Designing a minibinder against NikD

The binder covers a patch of helices and loops where exposed hydrophobic side chains lie among positively charged ones. This surface belongs to NikD, the ATP-binding protein of a nickel import system from Thermodesulfobacteriota.

Target sequence: MLEIHNLSISFQRNRASFDRETLSVVSDISLSVQPGEIVALIGASGAGKSLVAHALLGLLPANATMSGEFIFKGKRLSPAGIQELRGREIALIPQSVTHLNPLTRVGKQVYRSARLSGRCADTAHTSCDRTFARYQLADTVKSMYPFQISRGMARRVLTATATAGNANLIIADEPTTGLDPEVSEQSLAHLKELATQGKGVVLITHDLENGVQIADTLVVLYEGMTVEITPARALEENDLIMHPYTRSLWQALPRNGFMSLPPTPSSSTLNRNGCLFAERCPQARPGCRQSAPSLRRVNHKLVRCNHVAG

Starting binder, 67 residues: MTYEEELRQAMAENRQMLENGIPVDQLWIQLSYDRLQHILDYGPEDPNDELSADEIRDFRRFLEQYL

A model of the two together, with the target as the first chain:
């Protein structure tokens, strides 16, 4: 359904003394999503997850430069082609309730999303009704403005706007952040249901446990770069083959012994000529700082480490 | 209903609710204030929109009481 090959994103900014600086934020990100598959994009805050989401939706700012390939349903997409898919084939469940229009009734926003996806008026009304019921939003809520509903209700309206239409690919950006455990589980269950209907789902989250719980495939980011692409089941089966960063995230969970990483040095210089994780890696070797690893196949996963498996 | 008719109705209804003392999260007041400025800066999406910039500015001044 969706393939991203070697996505890189950089920004241009002016420096004093006539220098122009290119700030590389995302380097060599690859992922794929099949119909009915949930792919979790895992990374810490600031790891470039939001930029990947914005690239998928054609929302990068004008000073950004993007390279790599987007292939959707077997067709390579231009930036304009990506924009044409937004709201029709690709829908976003955004993290922030600020994506709701405060000057429009929430029922109308959901209905409009269904219409823009290509539904006729009768089908859009029916879809709006069904979607409100599915997310436990009373019919009377349709006539309310965002300031008349709770933030929890507003988040469910956001989910309704993304799912009332005909999108085949759903991007969920941090859908559980700030929710209590019961509401978080319901949100994850809604994503699982969309996948069982044949939709592709990209779950963007910093929470590895949520990713392992519902995703088929994990894509782990470190400092804007893909370090591992693995079946989620491999982590639950305690696969011995993991990128050291992925292993440390997995081991940091309370149920797995709660082990934390060493802190990042106060100087935030990344060695782009070597493994980006080398300064924090407990298994670093001298060669890790001298040569940048590629994303290589090891069994049924891809790992950006030359030393995993032996 | 047209975009300008909906926006005018929203502004009137939101004014009424605030004047009646309905509690509102200031987040939504700030977002309304900023969205109306965006409309002033870039115009409505529909070129046939008859919405007055003065109506928008008047409502933005009203919202300032709550920021």
């Amino acid at each position: 359904m969706l393939e991203i090959h070697n996505l890189s994103i950089s920004f241009q900014r002016n420096r004093a003394s006539f220098d122009r600086e290119t700030l590389s934020v995302v380097s060599d990100i690859s992922l794929s999503v099949q119909p009915g598959e949930i792919v979790a994009l895992i990374g810490a805050s600031g790891a470039g997850k939001s930029l990947v989401a914005h690239a998928l939706l054609g929302l990068l700012p004008a000073n950004a430069t993007m390279s790599g390939e987007f292939i959707f349903k077997g067709k390579r997409l231009s930036p304009a082609g990506i924009q044409e898919l937004r709201g029709r084939e690709i829908a976003l469940i955004p993290q922030s309730v600020t994506h709701l229009n405060p000057l429009t009734r929430v029922g109308k926003q959901v209905y409009r999303s269904a219409r823009l996806s290509g539904r006729c008026a009768d089908t859009a009304h029916t879809s709006c009704d069904r979607t409100f019921a599915r997310y436990q939003l009373a019919d009377t809520v349709k006539s309310m403005y965002p300031f008349q509903i709770s933030r929890g209700m507003a988040r469910r309206v956001l989910t309704a706007t993304a799912t009332a239409g005909n999108a085949n690919l759903i991007i969920a950006d941090e859908p559980t952040t700030g929710l209590d455990p019961e509401v978080s589980e319901q949100s994850l269950a809604h994503l699982k249901e969309l996948a069982t209907q044949g939709k592709g789902v990209v779950l963007i989250t910093h929470d590895l446990e949520n990713g392992v719980q519902i995703a088929d495939t994990l894509v782990v980011l470190y400092e804007g770069m893909t370090v591992e692409i693995t079946p989620a089941r491999a982590l639950e089966e305690n696969d011995l083959i993991m990128h050291p960063y992925t292993r440390s995230l997995w081991q940091a969970l309370p149920r797995n012994g709660f082990m934390s990483l060493p802190p990042t040095p106060s100087s935030s210089t990344l060695n782009r000529n070597g493994c980006l994780f080398a300064e924090r890696c407990p298994q670093a070797r001298p060669g890790c700082r001298q040569s940048a690893p590629s994303l290589r196949r090891v069994n049924h996963k891809l790992v950006r480490c030359n030393h995993v498996a032996g | 209903m047209t975009y300008e008719e909906e926006l005018r109705q929203a502004m009137a209804e939101n004014r009424q609710m605030l004047e009646n003392g309905i509690p509102v999260d200031q987040l939504w007041i700030q977002l309304s204030y900023d969205r109306l400025q965006h409309i002033l800066d870039y115009g409505p999406e529909d070129p046939n929109d008859e919405l007055s910039a003065d109506e928008i500015r008047d409502f933005r001044r009203f919202l300032e009481q709550y920021l």

All structures and effects on binding described here come from computer prediction, and none is measured. Each variant is built on the best design so far, called the reference, and compared with it. Swaps always name binder residues.

1. Q: In the starting binder, Q9 on helix 1 grazes the target's R105 and Y145, L31 on helix 2 rests against its T98 and P102, and S52 on helix 3 has no lasting contact. What does Q9E+L31S+S52L do?
A: Computed binding goes up, and this variant becomes the reference. E9 forms a salt bridge with R105, S31 keeps the T98 contact, and L52 stays off the target. The binder's L27 and W28 also reach the target's V97 and T98, respectively. Charge pairing and a closer fit of helix 2 may both help, but their effects are not separated.

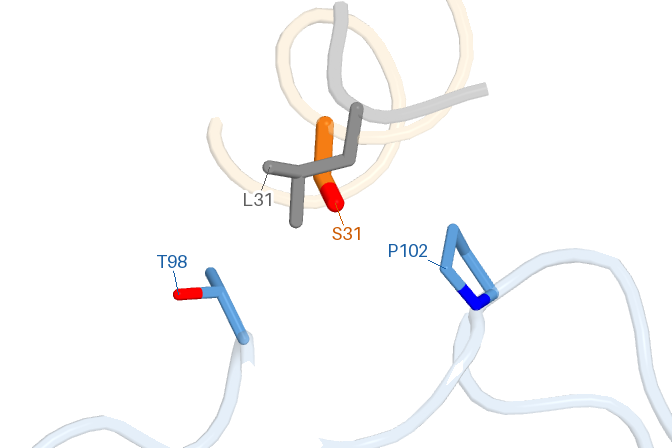
L31S beside the target's T98 and P102, with the old side chain in gray, the new one in orange and target residues in blue. Throughout, dashed lines are the polar contacts of just the one model drawn; some don't hold up in repeat predictions, and the text doesn't count them.

2. Q: The binder's S31 touches the target's T98. How does S31M fare?
A: It underperforms in silico. M31 reaches P102 as well, but L27 and W28 give up their newly gained contacts. Since these were also absent with leucine at 31, a bulky residue here probably hinders its neighbors.

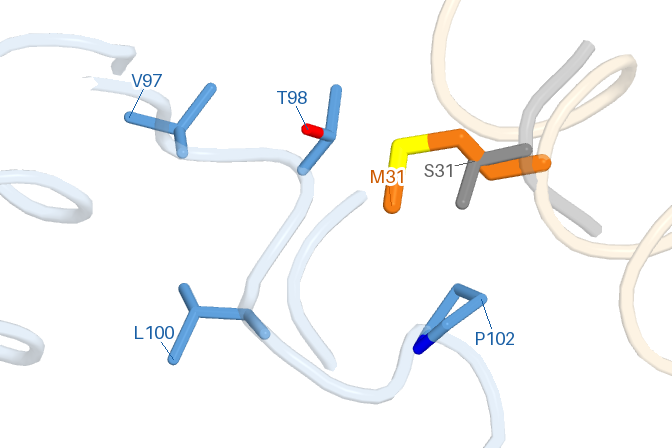
S31M near the target's V97, T98, L100 and P102.

3. Q: N14 lies against the target's F147, and D25, in a binder loop, pairs with its R151. What follows from N14W+D25E?
A: The variant outperforms the reference in silico and replaces it. W14 stays on F147 and hydrogen-bonds to the backbone of P102, while E25 keeps the salt bridge and also lies along R151. The binder's E13 trades its R105 salt bridge for a hydrogen bond to Q148. Either swap could account for the gain.

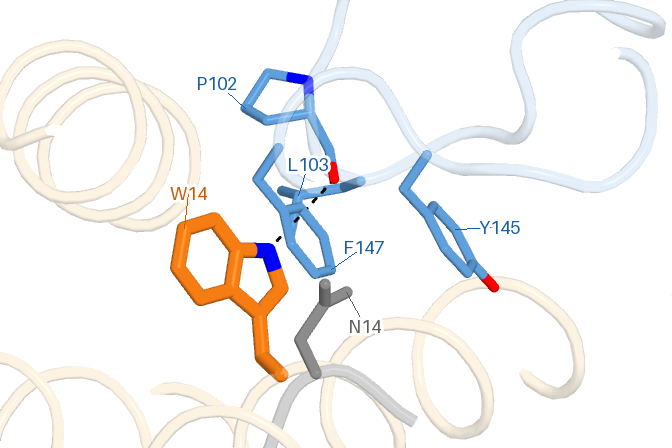
N14W among the target's P102, L103, Y145 and F147.

4. Q: R35 on helix 2 hydrogen-bonds to the target's T98 backbone and leans on N101 and P102. What is the effect of R35S?
A: Computed binding goes down. S35 only brushes P102 and L103, and both W14's hydrogen bond and a contact S31 now has with P102 disappear. Serine is likely too short to cover this target loop.

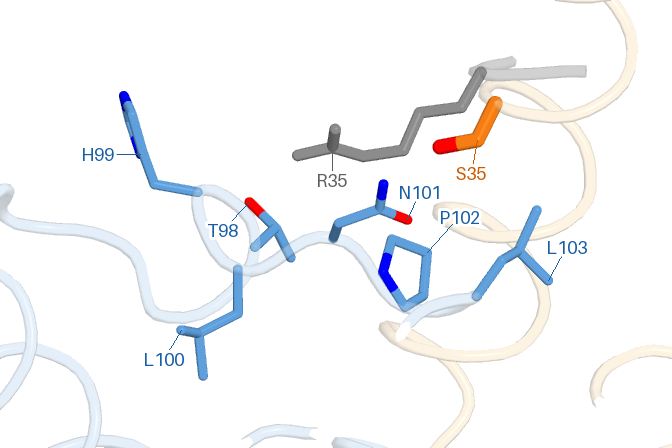
R35S beside the target's residues T98 through L103.

5. Q: E6 forms a salt bridge with the target's K108, W14 meets F147 and the P102 backbone, and R35 spans T98, N101 and P102. What about E6W+W14I+R35Y?
A: This combination underperforms badly in silico. W6 hardly reaches K108, and I14 keeps F147 without the hydrogen bond. Y35 hydrogen-bonds to N101 and touches P102 and L103. The lost charge pair is a plausible cost, though the other swaps may share the blame.

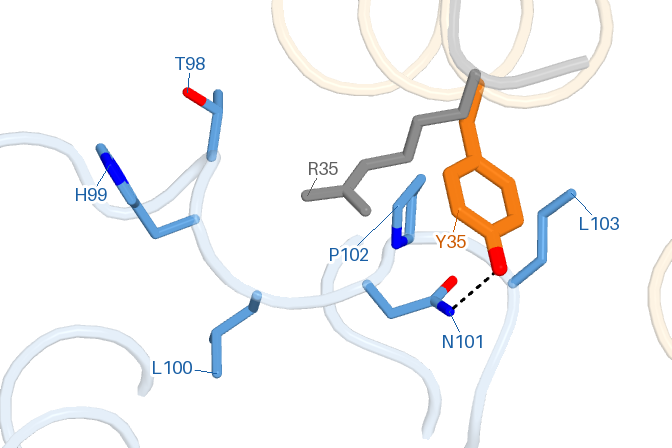
R35Y against the target's T98, N101, P102 and L103.

6. Q: W14 still touches the target's F147 and bonds to its P102 backbone. What happens with W14L alone?
A: Computed binding rises, making this the new reference. L14 keeps the F147 contact, and the binder's S32 settles against L103. The hydrogen bond appears dispensable, and leucine may simply fit the space more comfortably than tryptophan.

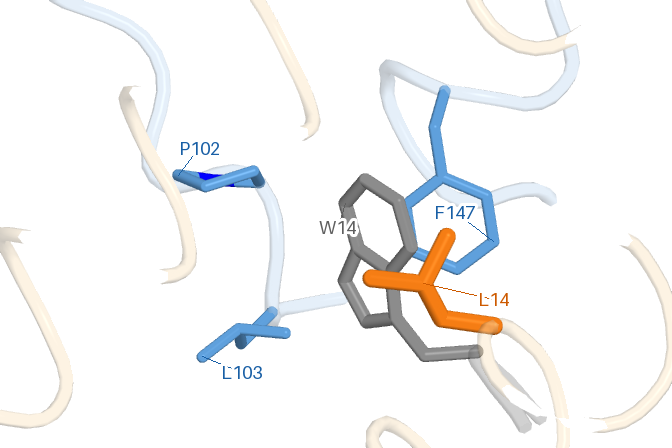
W14L with the target's P102, L103 and F147.

7. Q: E13 lies over the target's Y145 and F147 and hydrogen-bonds to Q148. L14 contacts F147, which V24 just skims. How does E13D+L14R+V24I compare?
A: Computed binding falls sharply. D13 makes only glancing contacts, although R14 bonds to the P102 backbone and both R14 and I24 touch F147. The binder's M17 loses Q148, and W28 loses L100 and a hydrogen bond to the P146 backbone. A charge in this hydrophobic cluster may unsettle it, but no swap is isolated.

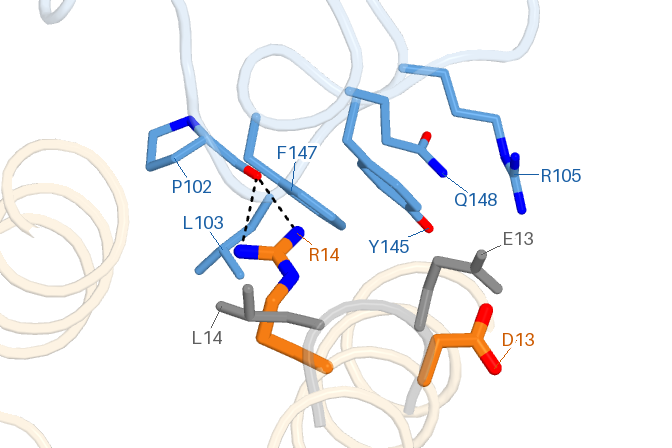
E13D and L14R near the target's P102, R105, Y145, F147 and Q148.

8. Q: E25 pairs with the target's R151, L27 rests on T98 and R151, and L36 meets L103. What does E25I+L27E+L36I bring?
A: In silico, it underperforms by a wide margin. I25 touches F147, E27 has no stable partner, and I36 stays on L103. The binder shifts, gaining salt bridges from E55 and D58 while helix 1 loses its contacts with K108 and R105 and the one from L7 to L103. Releasing R151 may be what lets it slide.

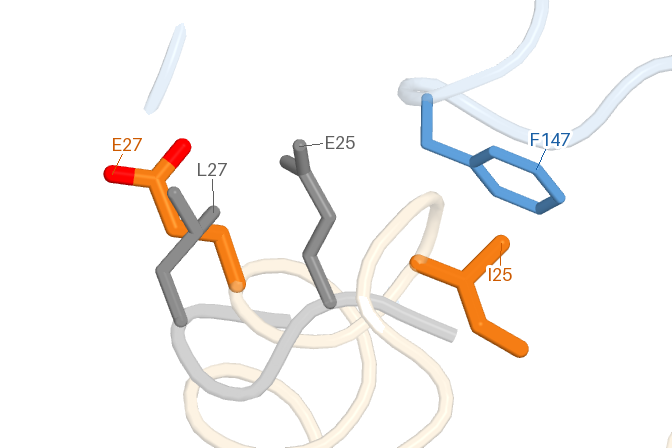
L27E and E25I with the target's F147, the old binder overlaid on the new pose.

9. Q: The small A10 on helix 1 sits against the target's L103 and Y145. What comes of A10Y?
A: Computed binding drops steeply. Y10 adds P102 and F147 to its contacts, and its backbone hydrogen-bonds to Y145. However, the binder's L7 loses L103, E13 loses F147 and W28 loses P102. The ring seems to crowd out its neighbors.

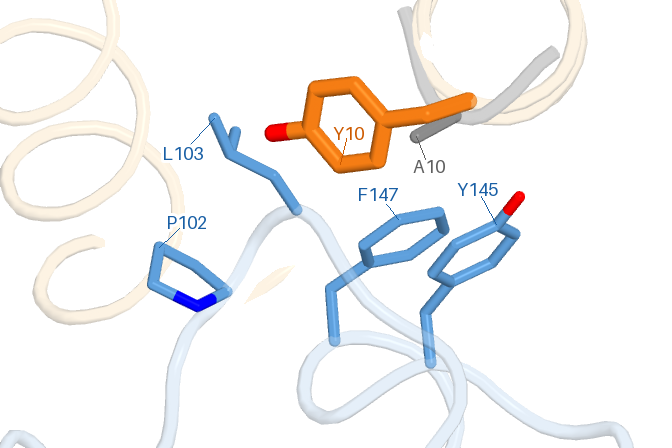
A10Y among the target's P102, L103, Y145 and F147.

10. Q: A10 touches the target's L103 and Y145, and M17 its F147 and Q148. W28 nestles among V97, T98, L100, P102, P146 and F147, bonding to the P146 backbone. How does A10V+M17Q+W28N do?
A: It underperforms severely in silico. The prediction cannot place the binder reliably, so no new contacts can be described. Removing the tryptophan from its hydrophobic pocket is the likeliest cause, though it is not tested alone.

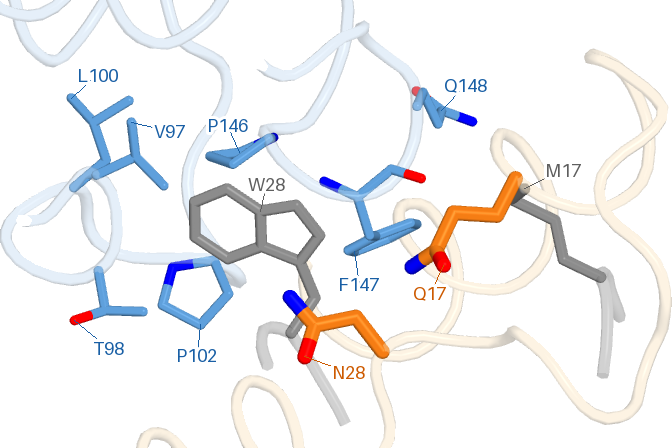
W28N and M17Q, overlaid on the earlier design's pose, near the target's V97, L100, P146, F147 and Q148.

11. Q: L7 contacts the target's L103, E9 pairs with R105, and A10 meets L103 and Y145. What does L7Q+E9S+A10I yield?
A: Computed binding goes far down. Q7 and S9 scarcely reach the target. I10 keeps alanine's partners, but the binder's E13 leaves Y145 and S32 leaves L103. A weaker hydrophobic contact, a missing salt bridge and extra bulk could each contribute.

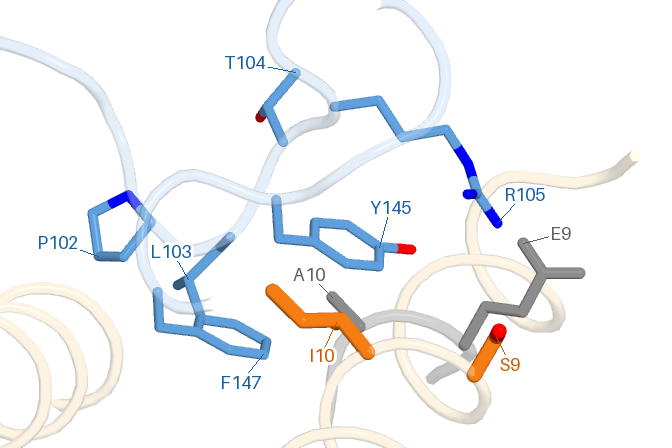
A10I and E9S near the target's L103, R105 and Y145.

12. Q: E13 touches the target's Y145 and F147 and hydrogen-bonds to Q148. What is the result of E13S?
A: Computed binding is essentially unchanged, and the reference stays. S13 still touches both rings but makes no bond to Q148, which suggests that this bond adds little.

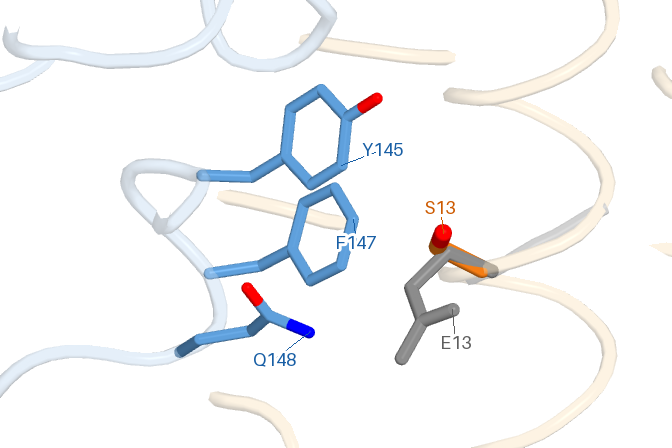
E13S beside the target's Y145, F147 and Q148.

13. Q: E25 forms a salt bridge with the target's R151. What does E25L do by itself?
A: It strongly underperforms in silico. L25 turns to F147, while on helix 2 L27 loses R151, S31 loses P102 and R35 loses N101. The charge pair probably helps seat that helix, a role leucine cannot fill.

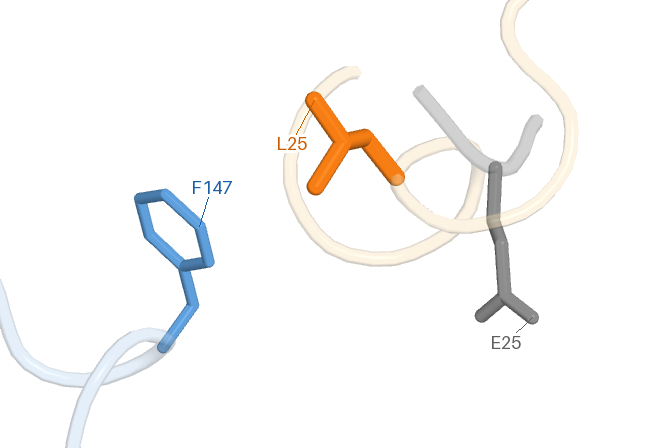
E25L with the target's F147, the old binder overlaid on the new pose.

14. Q: E25 pairs with the target's R151, W28 fills the pocket between V97 and F147, and S32 touches L103. How does E25D+W28E+S32F perform?
A: Computed binding declines steeply. D25 keeps the salt bridge, and F32 spreads over P102, L103 and F147, but E28 retains only P146 and F147. L27, S31 and R35 lose the same contacts as in variant 13. Aspartate at 25 is also present in the earliest designs, so the charged residue in the pocket is the stronger suspect, with bulk at 32 also possible.

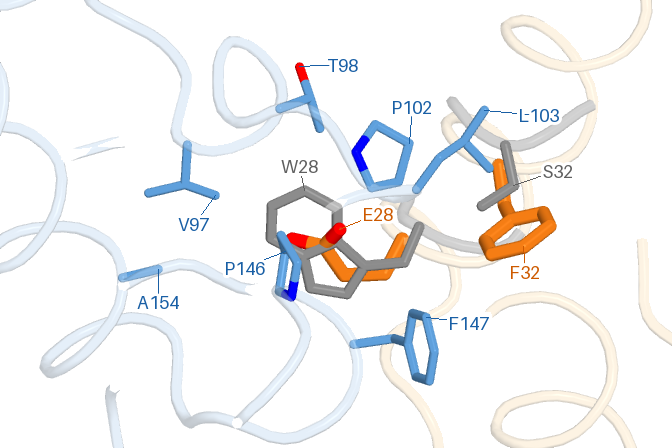
W28E and S32F near the target's V97, T98, P102, L103, P146 and F147.

The best design is variant 6, which carries Q9E+N14L+D25E+L31S+S52L relative to the start. It far outperforms the starting binder in silico, and its interface is predicted with confidence.

Final sequence: MTYEEELREAMAELRQMLENGIPVEQLWIQSSYDRLQHILDYGPEDPNDELLADEIRDFRRFLEQYL

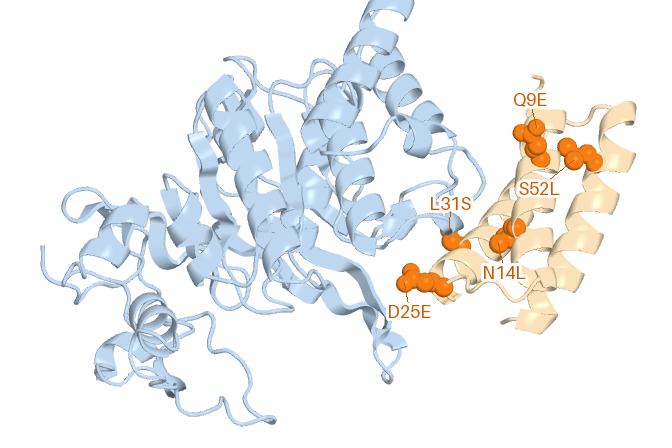
The final complex, with the target in pale blue, the binder in pale orange and side chains that differ from the start as orange spheres.

For this target, the predictions favor a hydrophobic center flanked by acidic side chains. On the binder, W28 fills the central pocket, L14 and M17 cover the target's F147, L7 and L36 cover its L103, and L27 meets its T98 and R151. Around them, binder E6, E9 and E25 pair with target K108, R105 and R151. Single swaps support an acid at 25, small residues at 10 and 31, leucine over tryptophan at 14, and the long arginine over serine at 35, while 13 tolerates serine. The case for W28, E6 and E9 rests on contacts and combined swaps.

The predictions disfavor bulk at 10 or 31, a hydrophobic residue at 25 and, less directly, a polar replacement for W28. Extra contacts from one side chain bring no predicted gain when they cost its neighbors theirs.